Shaping a minibinder for a BolA family protein

A tyrosine, with its broad ring and polar tip, stands out on one helix of our target, a BolA family transcriptional regulator from Gammaproteobacteria. Around it lie glutamines, several nonpolar side chains and a neighboring strand.

The target sequence: MQLDEIKALIETGLPGSQAQVDGDGYHFQVVVTWDRFSGMSPVKRQQQVYGCLQANIASGALHAISMKTYTPDEQQRA

The starting design, an 86-residue helical minibinder: QTALEVFRENLADEANRSLEMKKRLADAFYMAVKAGLLDDEEIKEELMEELGLRSSRARRAFENVWNYLKENPDEIDDLYREVMSQ

Predicted complex (target, then binder):
Amino acid sequence: MQLDEIKALIETGLPGSQAQVDGDGYHFQVVVTWDRFSGMSPVKRQQQVYGCLQANIASGALHAISMKTYTPDEQQRA
Amino acid sequence: QTALEVFRENLADEANRSLEMKKRLADAFYMAVKAGLLDDEEIKEELMEELGLRSSRARRAFENVWNYLKENPDEIDDLYREVMSQ
């Protein structure tokens, strides 16, 4: 999959979020910033992003992903 | 030994778990590996709670697989593929 396709899936599935996607075509790294992560547990945050990509992971179009999730405040301090 | 064998020994045969529950467990492990969560004890506890694992036996079974995957994360793909193909 193309990097911009992954980004679009996340930002469409999580309206108002911003995703940055890098990768070599085999392993992808995703950083998602979303104000609505505030008050969500770490598990819930991961589940939100994972849900946007689950069909592509299941089909094999998307192989290996590492995901980091932040609110805008957390991203400023990272 | 493989992650699939550890999963079957600990979770697939215990308490005659339904196919739906086996898939939920595999999905949780898959996400934990792919999102880099295996060193997070709070995530582990939250997943067990969300999956309804109440007894110490069920929680220990989950933790055995979790701990194996911490040392052998590459084995998750075979586990996931086999469980999800059933």

Every structure and every verdict on binding here is a computed prediction, and none has been checked by experiment. Each variant is made from the best design so far, called the working design, and compared with it. At the outset, the binder cannot be placed reliably on the target.

1. What happens when Asp27, in the binder's second helix, changes to Val? The mutation is predicted to be harmful. It trades a negative charge for a branched, nonpolar side chain, but neither version has a dependable position on the target, so contacts cannot explain the result.

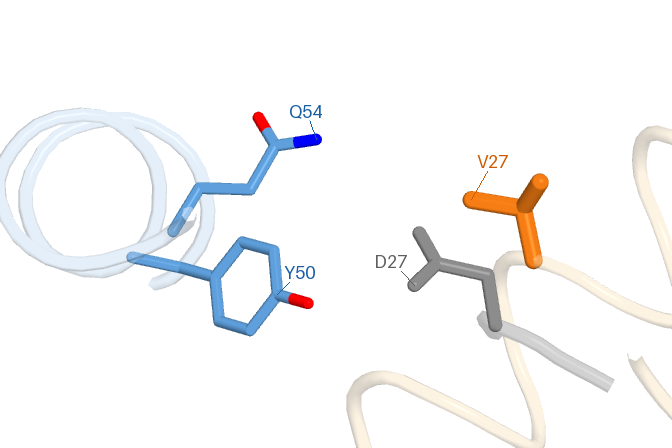
Asp27 to Val, with the old side chain in gray, the new one in orange, and target residues Tyr50 and Gln54 in blue. These views use one predicted model apiece and draw its polar contacts as dashes; the text counts only contacts that most of the models share.

2. How does Ala12 to Gly, in the binder's first helix, fare? It is expected to help, and it enters the working design, which now has a definite position on the target. Gly12 itself makes no lasting contact there. Losing a methyl group may let the binder's helices settle differently, though that is only a guess.

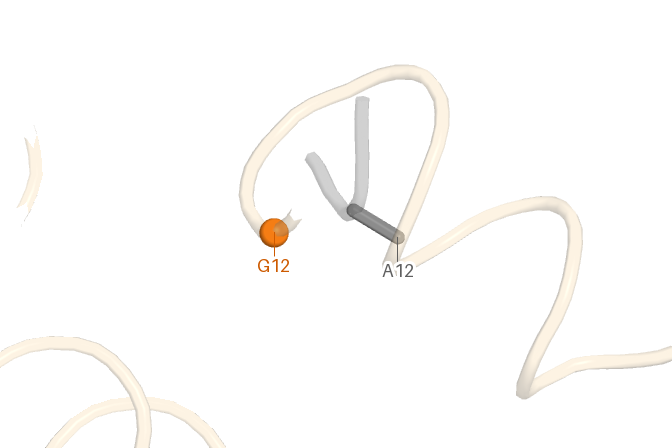
Ala12 to Gly, with no target residue near enough to be drawn.

3. What about Glu46 to Asn, in the binder's third helix? This is predicted to be very harmful. Glu46 rests against the target's Pro42 and Val43 and hydrogen bonds to the Val43 backbone. Asn is shorter and uncharged, so it may fail to keep that bond, and the binder's placement becomes uncertain.

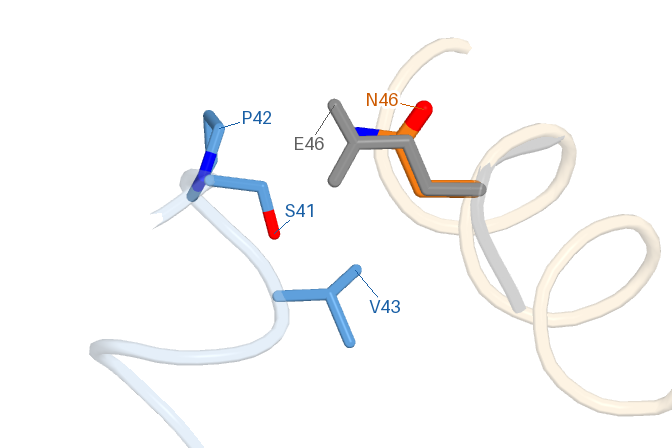
Glu46 to Asn, overlaid on the earlier design's pose, with target Ser41, Pro42 and Val43.

4. Does Asp27 to Gln change the picture? It is expected to hurt. The binder's Asp27 has no consistent target contact at this stage, yet the longer, neutral Gln leaves the complex poorly defined. The contacts offer no reason, although both replacements tried here remove a negative charge.

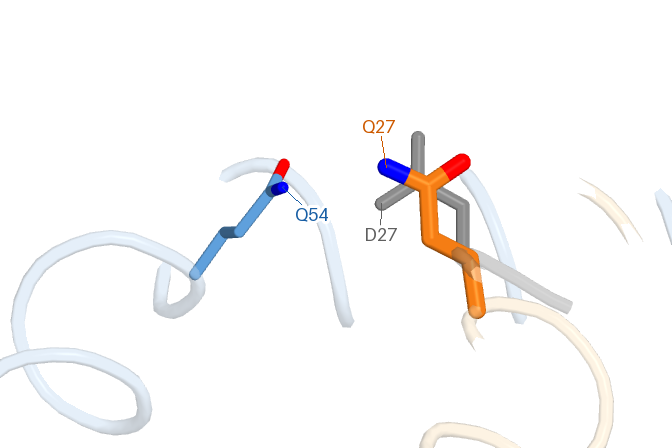
Asp27 to Gln, shown with target Gln54.

5. What comes of Tyr30 to Phe, in the binder's second helix? The change is predicted to be helpful and is carried forward. Tyr30 lies against the target's Ile57, while Phe30 also reaches Tyr50 and Ala58. Without its hydroxyl, the ring seems to sit better on this largely nonpolar patch. Elsewhere, the binder's Glu46 gives up its contact with target Pro42.

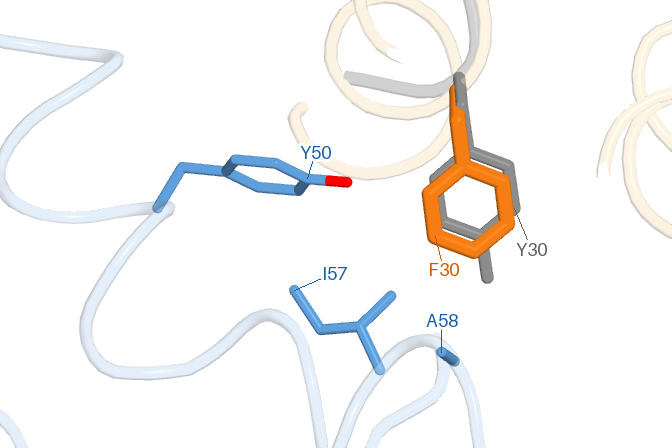
Tyr30 to Phe beside target Tyr50, Ile57 and Ala58.

6. How does the same helix take Ala35 to Tyr? The mutation is expected to hurt badly. Ala35 only grazes the target's Gln46, Ile65, Ser66 and Met67, and with Tyr no clear binding arrangement emerges. One possibility is that the ring pushes its hydroxyl among nonpolar side chains, where it lacks a hydrogen bond partner.

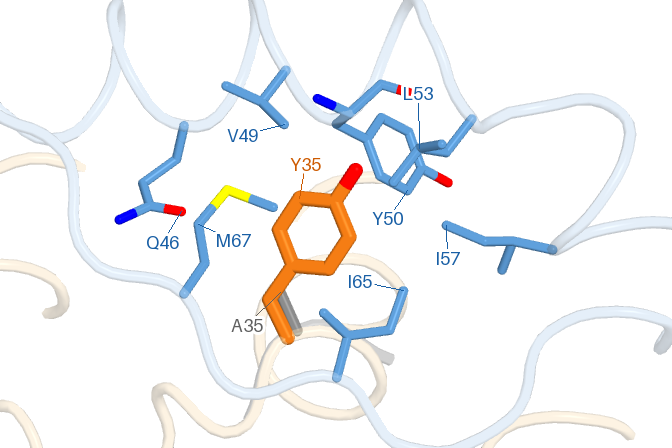
Ala35 to Tyr, with target residues including Gln46, Val49, Tyr50, Ile65 and Met67.

7. And if the binder's Glu46 goes to Ile? The predicted effect is very harmful. Glu46 both touches target Val43 and hydrogen bonds to its backbone. Ile could offer nonpolar contact, but its side chain cannot make that bond, which may be why the binder no longer finds a settled position.

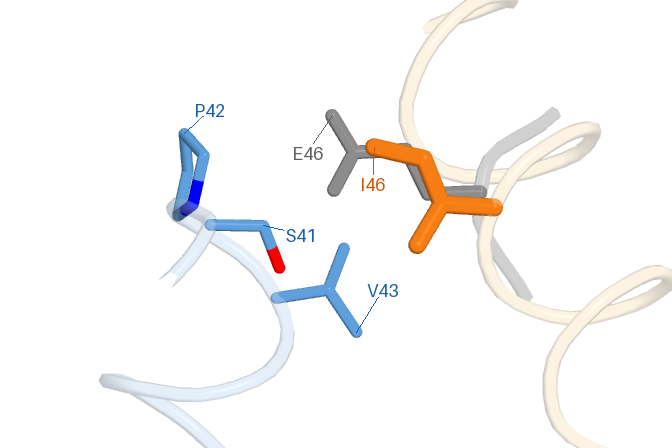
Glu46 to Ile near target Ser41, Pro42 and Val43.

8. What does Met31 to Lys do in the binder's second helix? It is expected to hurt a great deal. Met31 lies against the target's Gln47 and Tyr50, whereas the Lys variant cannot be placed with confidence. Both side chains are long and flexible, but Lys probably pays a price for bringing a charge into a sheltered spot.

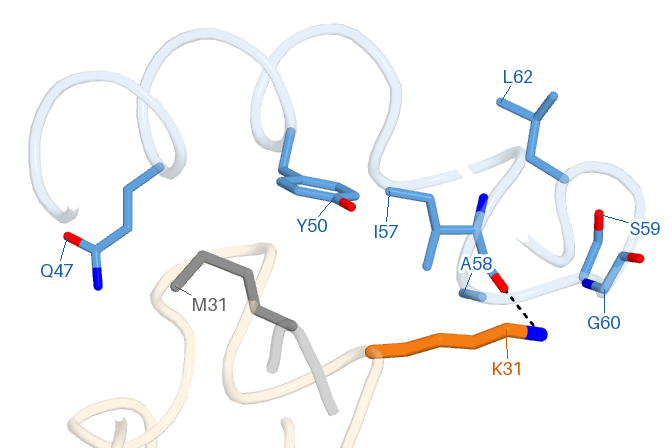
Met31 to Lys, with target residues including Gln47, Tyr50 and Ile57.

9. Does Leu37 to Val, in the loop after that helix, matter? It is predicted to be very harmful. Leu37 leans on the target's Gln46, and with Val the binder's position is in doubt. Val is also nonpolar, but it is shorter and branches nearer the backbone, so it may fit the space poorly.

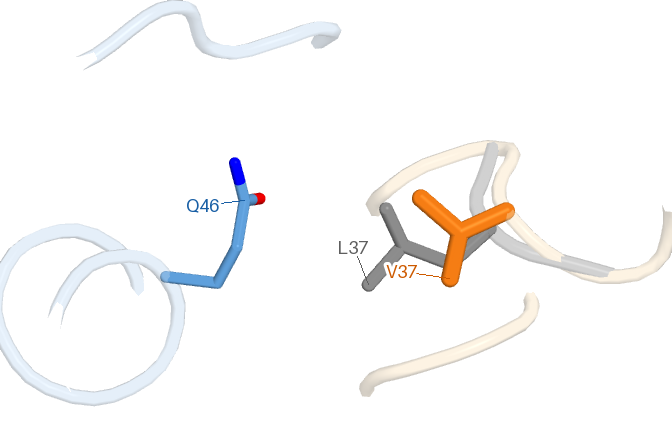
Leu37 to Val, overlaid on the earlier design's pose, with target Gln46.

10. How about Met31 to Trp in the binder? This variant is expected to hurt severely. It yields no reliable complex to replace the one in which Met31 meets target Gln47 and Tyr50. A rigid double ring likely cannot follow a surface that slender, bendable Met can.

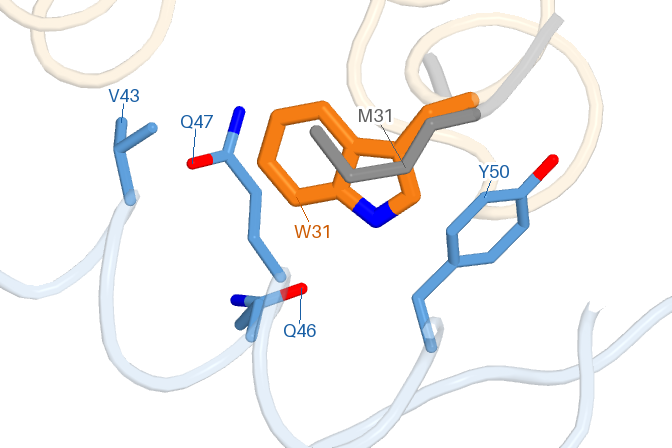
Met31 to Trp among target Val43, Gln46, Gln47 and Tyr50.

11. What follows from Lys34 to Arg, in the binder's second helix? The swap is predicted to be very harmful. Lys34 rests on the target's Ile57, and its backbone hydrogen bonds to the backbone of Ile65 in the target strand. Arg keeps the charge, yet the placement turns uncertain. Its wide, flat end may obstruct that close approach.

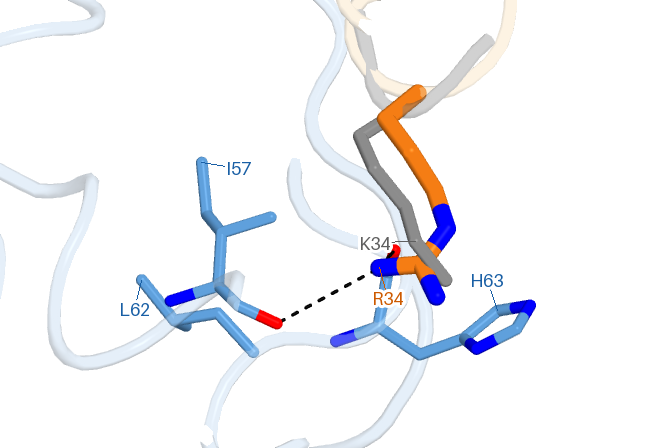
Lys34 to Arg with target Ile57, Leu62 and His63.

12. Where does Ala35 to Phe take the binder? It is expected to help greatly, and it joins Gly12 and Phe30 in the working design. Where Ala only skims the surface, Phe35 nestles among the target's Gln46, Val49, Tyr50, Ile65 and Met67, apparently filling a hollow between helix and strand. The binder's Asp27 also gains contact with target Tyr50, and its Met31 with target Gln46. Since Tyr differs from Phe only by a hydroxyl, that group is the likely trouble in variant 6.

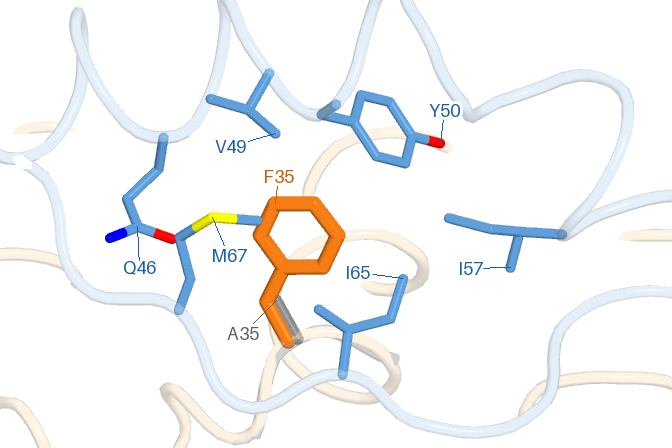
Ala35 to Phe with target Gln46, Val49, Tyr50, Ile57, Ile65 and Met67.

13. What of Leu37 to Phe in the binder's loop? This ring is predicted to be very harmful. Phe37 still touches target Gln46, but the binder's Met31 loses that same partner, its Ile43 parts from target Pro42, and its Glu46 loses the hydrogen bond to the Val43 backbone. The extra bulk seems to lever other parts of the interface apart.

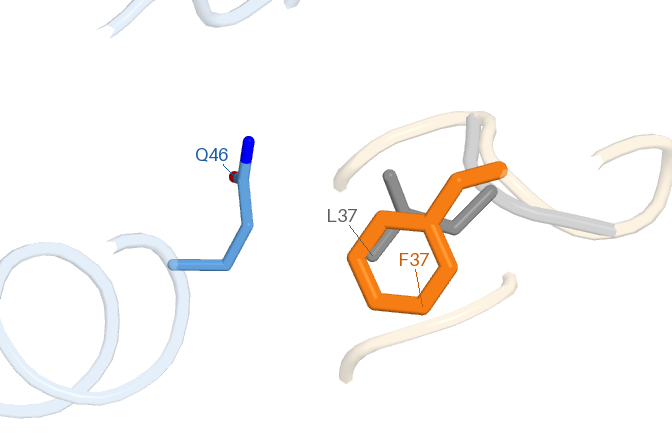
Leu37 to Phe next to target Gln46.

14. Does a charge reversal, Glu42 to Arg in the binder's third helix, make a difference? It is predicted to be harmless, with no real gain, and is not kept. Glu42 just brushes the target's Pro42, while Arg42 settles against it. An added contact evidently need not improve a design.

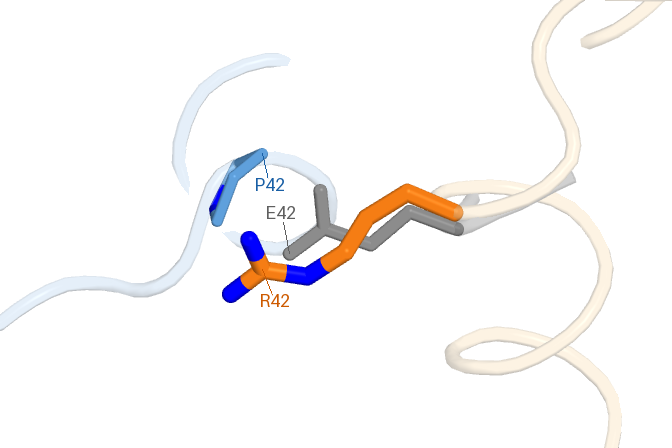
Glu42 to Arg beside target Pro42.

15. And the same reversal one turn along, Glu46 to Arg? That is expected to hurt badly. The binder's Glu46 now hydrogen bonds to target Ser41 as well as to the backbone of Val43, on which it also rests. Glu accepts hydrogen bonds whereas Arg mainly donates them, a plausible reason why this variant has no dependable placement.

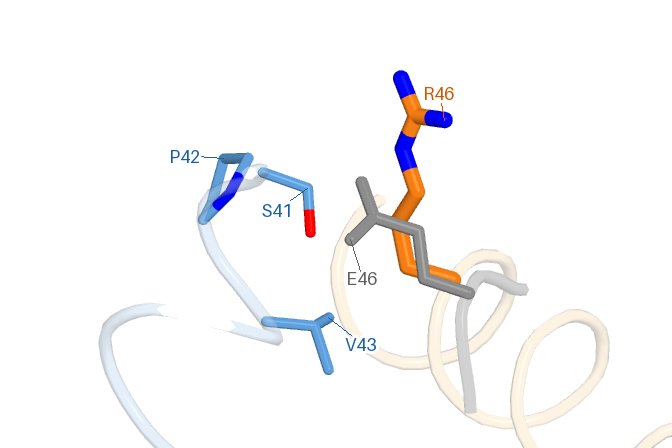
Glu46 to Arg with target Ser41, Pro42 and Val43.

16. What does shortening the binder's Glu42 to Asp bring? The prediction is a harmless change with no benefit, so the working design stays as it is. The faint touch on target Pro42 fades. Together with the Arg variant, this suggests that position 42 sits at the rim and contributes little.

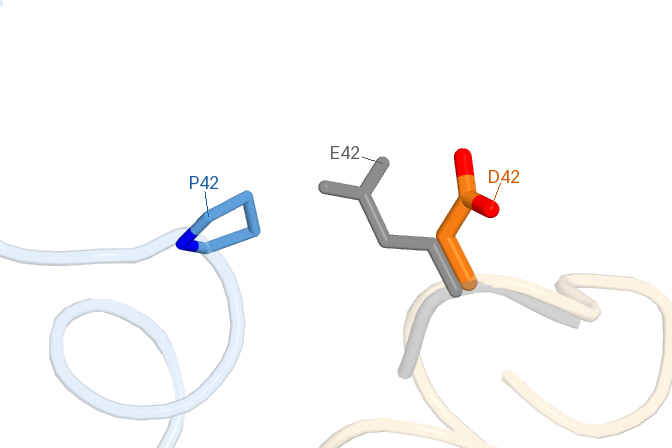
Glu42 to Asp, shown with target Pro42.

17. With Phe35 in place, what if the binder's Phe30 returns to Tyr? Going back is expected to hurt. Tyr30 keeps the contacts with target Tyr50, Ile57 and Ala58 and even adds a hydrogen bond to the Ile57 backbone, so contacts alone do not explain it. Perhaps the bond fails to repay the cost of stripping water from the hydroxyl.

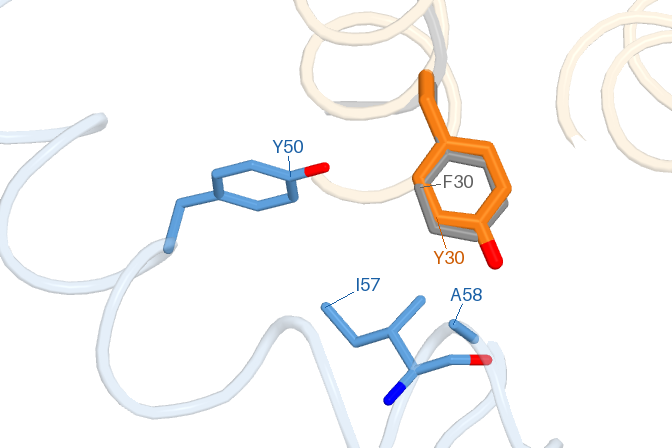
Phe30 to Tyr beside target Tyr50, Ile57 and Ala58.

18. How does Met31 to Trp fare now that the binder carries Phe35? Once more it is predicted to be very harmful. Met31 now fits against target Gln46, Gln47 and Tyr50, and Trp again leaves the complex unresolved. The remodelled interface appears to have no more room for it than before.

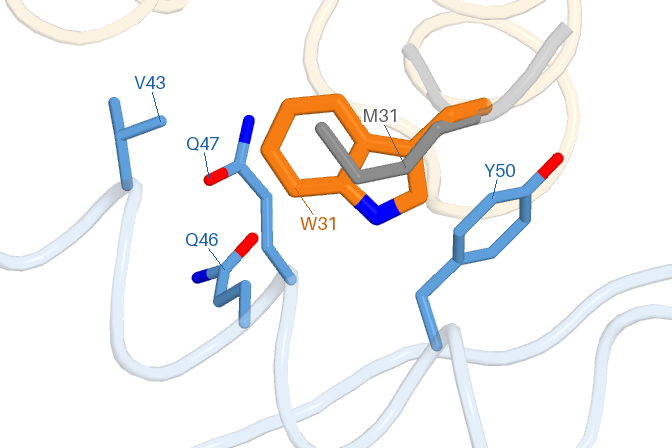
Met31 to Trp with target Val43, Gln46, Gln47 and Tyr50.

19. What is the effect of Glu46 to His in the binder? It is predicted to be harmful. His46 keeps a defined position against the target's Pro42 and Val43, but the hydrogen bonds to Ser41 and the Val43 backbone are gone. Packing seems to replace only part of what Glu provides.

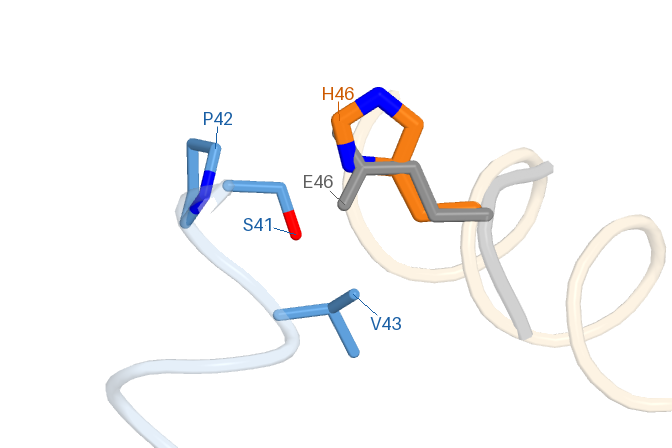
Glu46 to His near target Ser41, Pro42 and Val43.

The best design overall is variant 12, which combines Ala12 to Gly, Tyr30 to Phe and Ala35 to Phe. It is predicted to be far better than the start, with a confidently modelled interface.

Its sequence: QTALEVFRENLGDEANRSLEMKKRLADAFFMAVKFGLLDDEEIKEELMEELGLRSSRARRAFENVWNYLKENPDEIDDLYREVMSQ

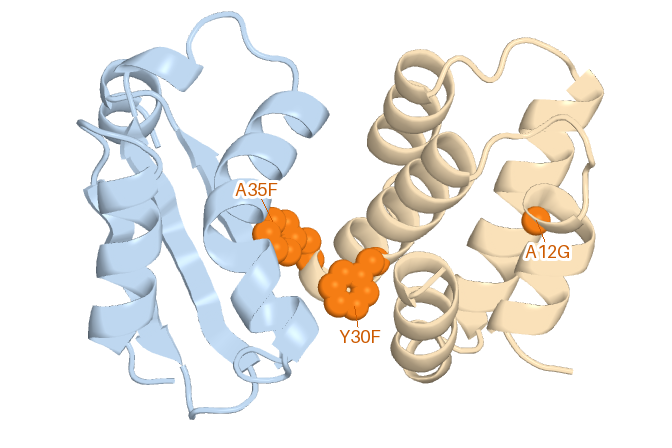
The final complex, with the target in pale blue, the binder in pale orange, and side chains that differ from the start as orange spheres.

So what does this target want from a binder? The predictions favor a nonpolar core on the binder's second helix, gathered around target Tyr50. Phe35 reaches toward Val49, Ile65 and Met67, Phe30 covers Ile57 and Ala58, and at both positions Phe is preferred to Tyr. Between them, flexible, uncharged Met31 is favored over Lys or Trp. Shape appears to matter nearby too: Lys34 does better than Arg, and Leu37 better than either smaller Val or larger Phe.

On the binder's third helix, the predictions favor Glu46, a long hydrogen bond acceptor that meets target Ser41 and the Val43 backbone, over Asn, Ile, Arg or His. Position 42 tolerates either charge. Elsewhere in the binder, Gly12 seems to help indirectly, and Asp27, which ends up hydrogen bonded to target Tyr50, is preferred to Val or Gln in the early designs.

Other modelled contacts go untested by mutation. The binder's Ile43 and Leu47 cover target Val43, its Glu50 forms a salt bridge with Lys44 and a hydrogen bond with Gln47, and its Tyr80 hydrogen bonds to Gln54. Overall, the predictions favor filling the nonpolar hollow and keeping the Glu46 anchor, while avoiding hydroxyls on the core rings, charge at position 31 and extra bulk at positions 31 and 37.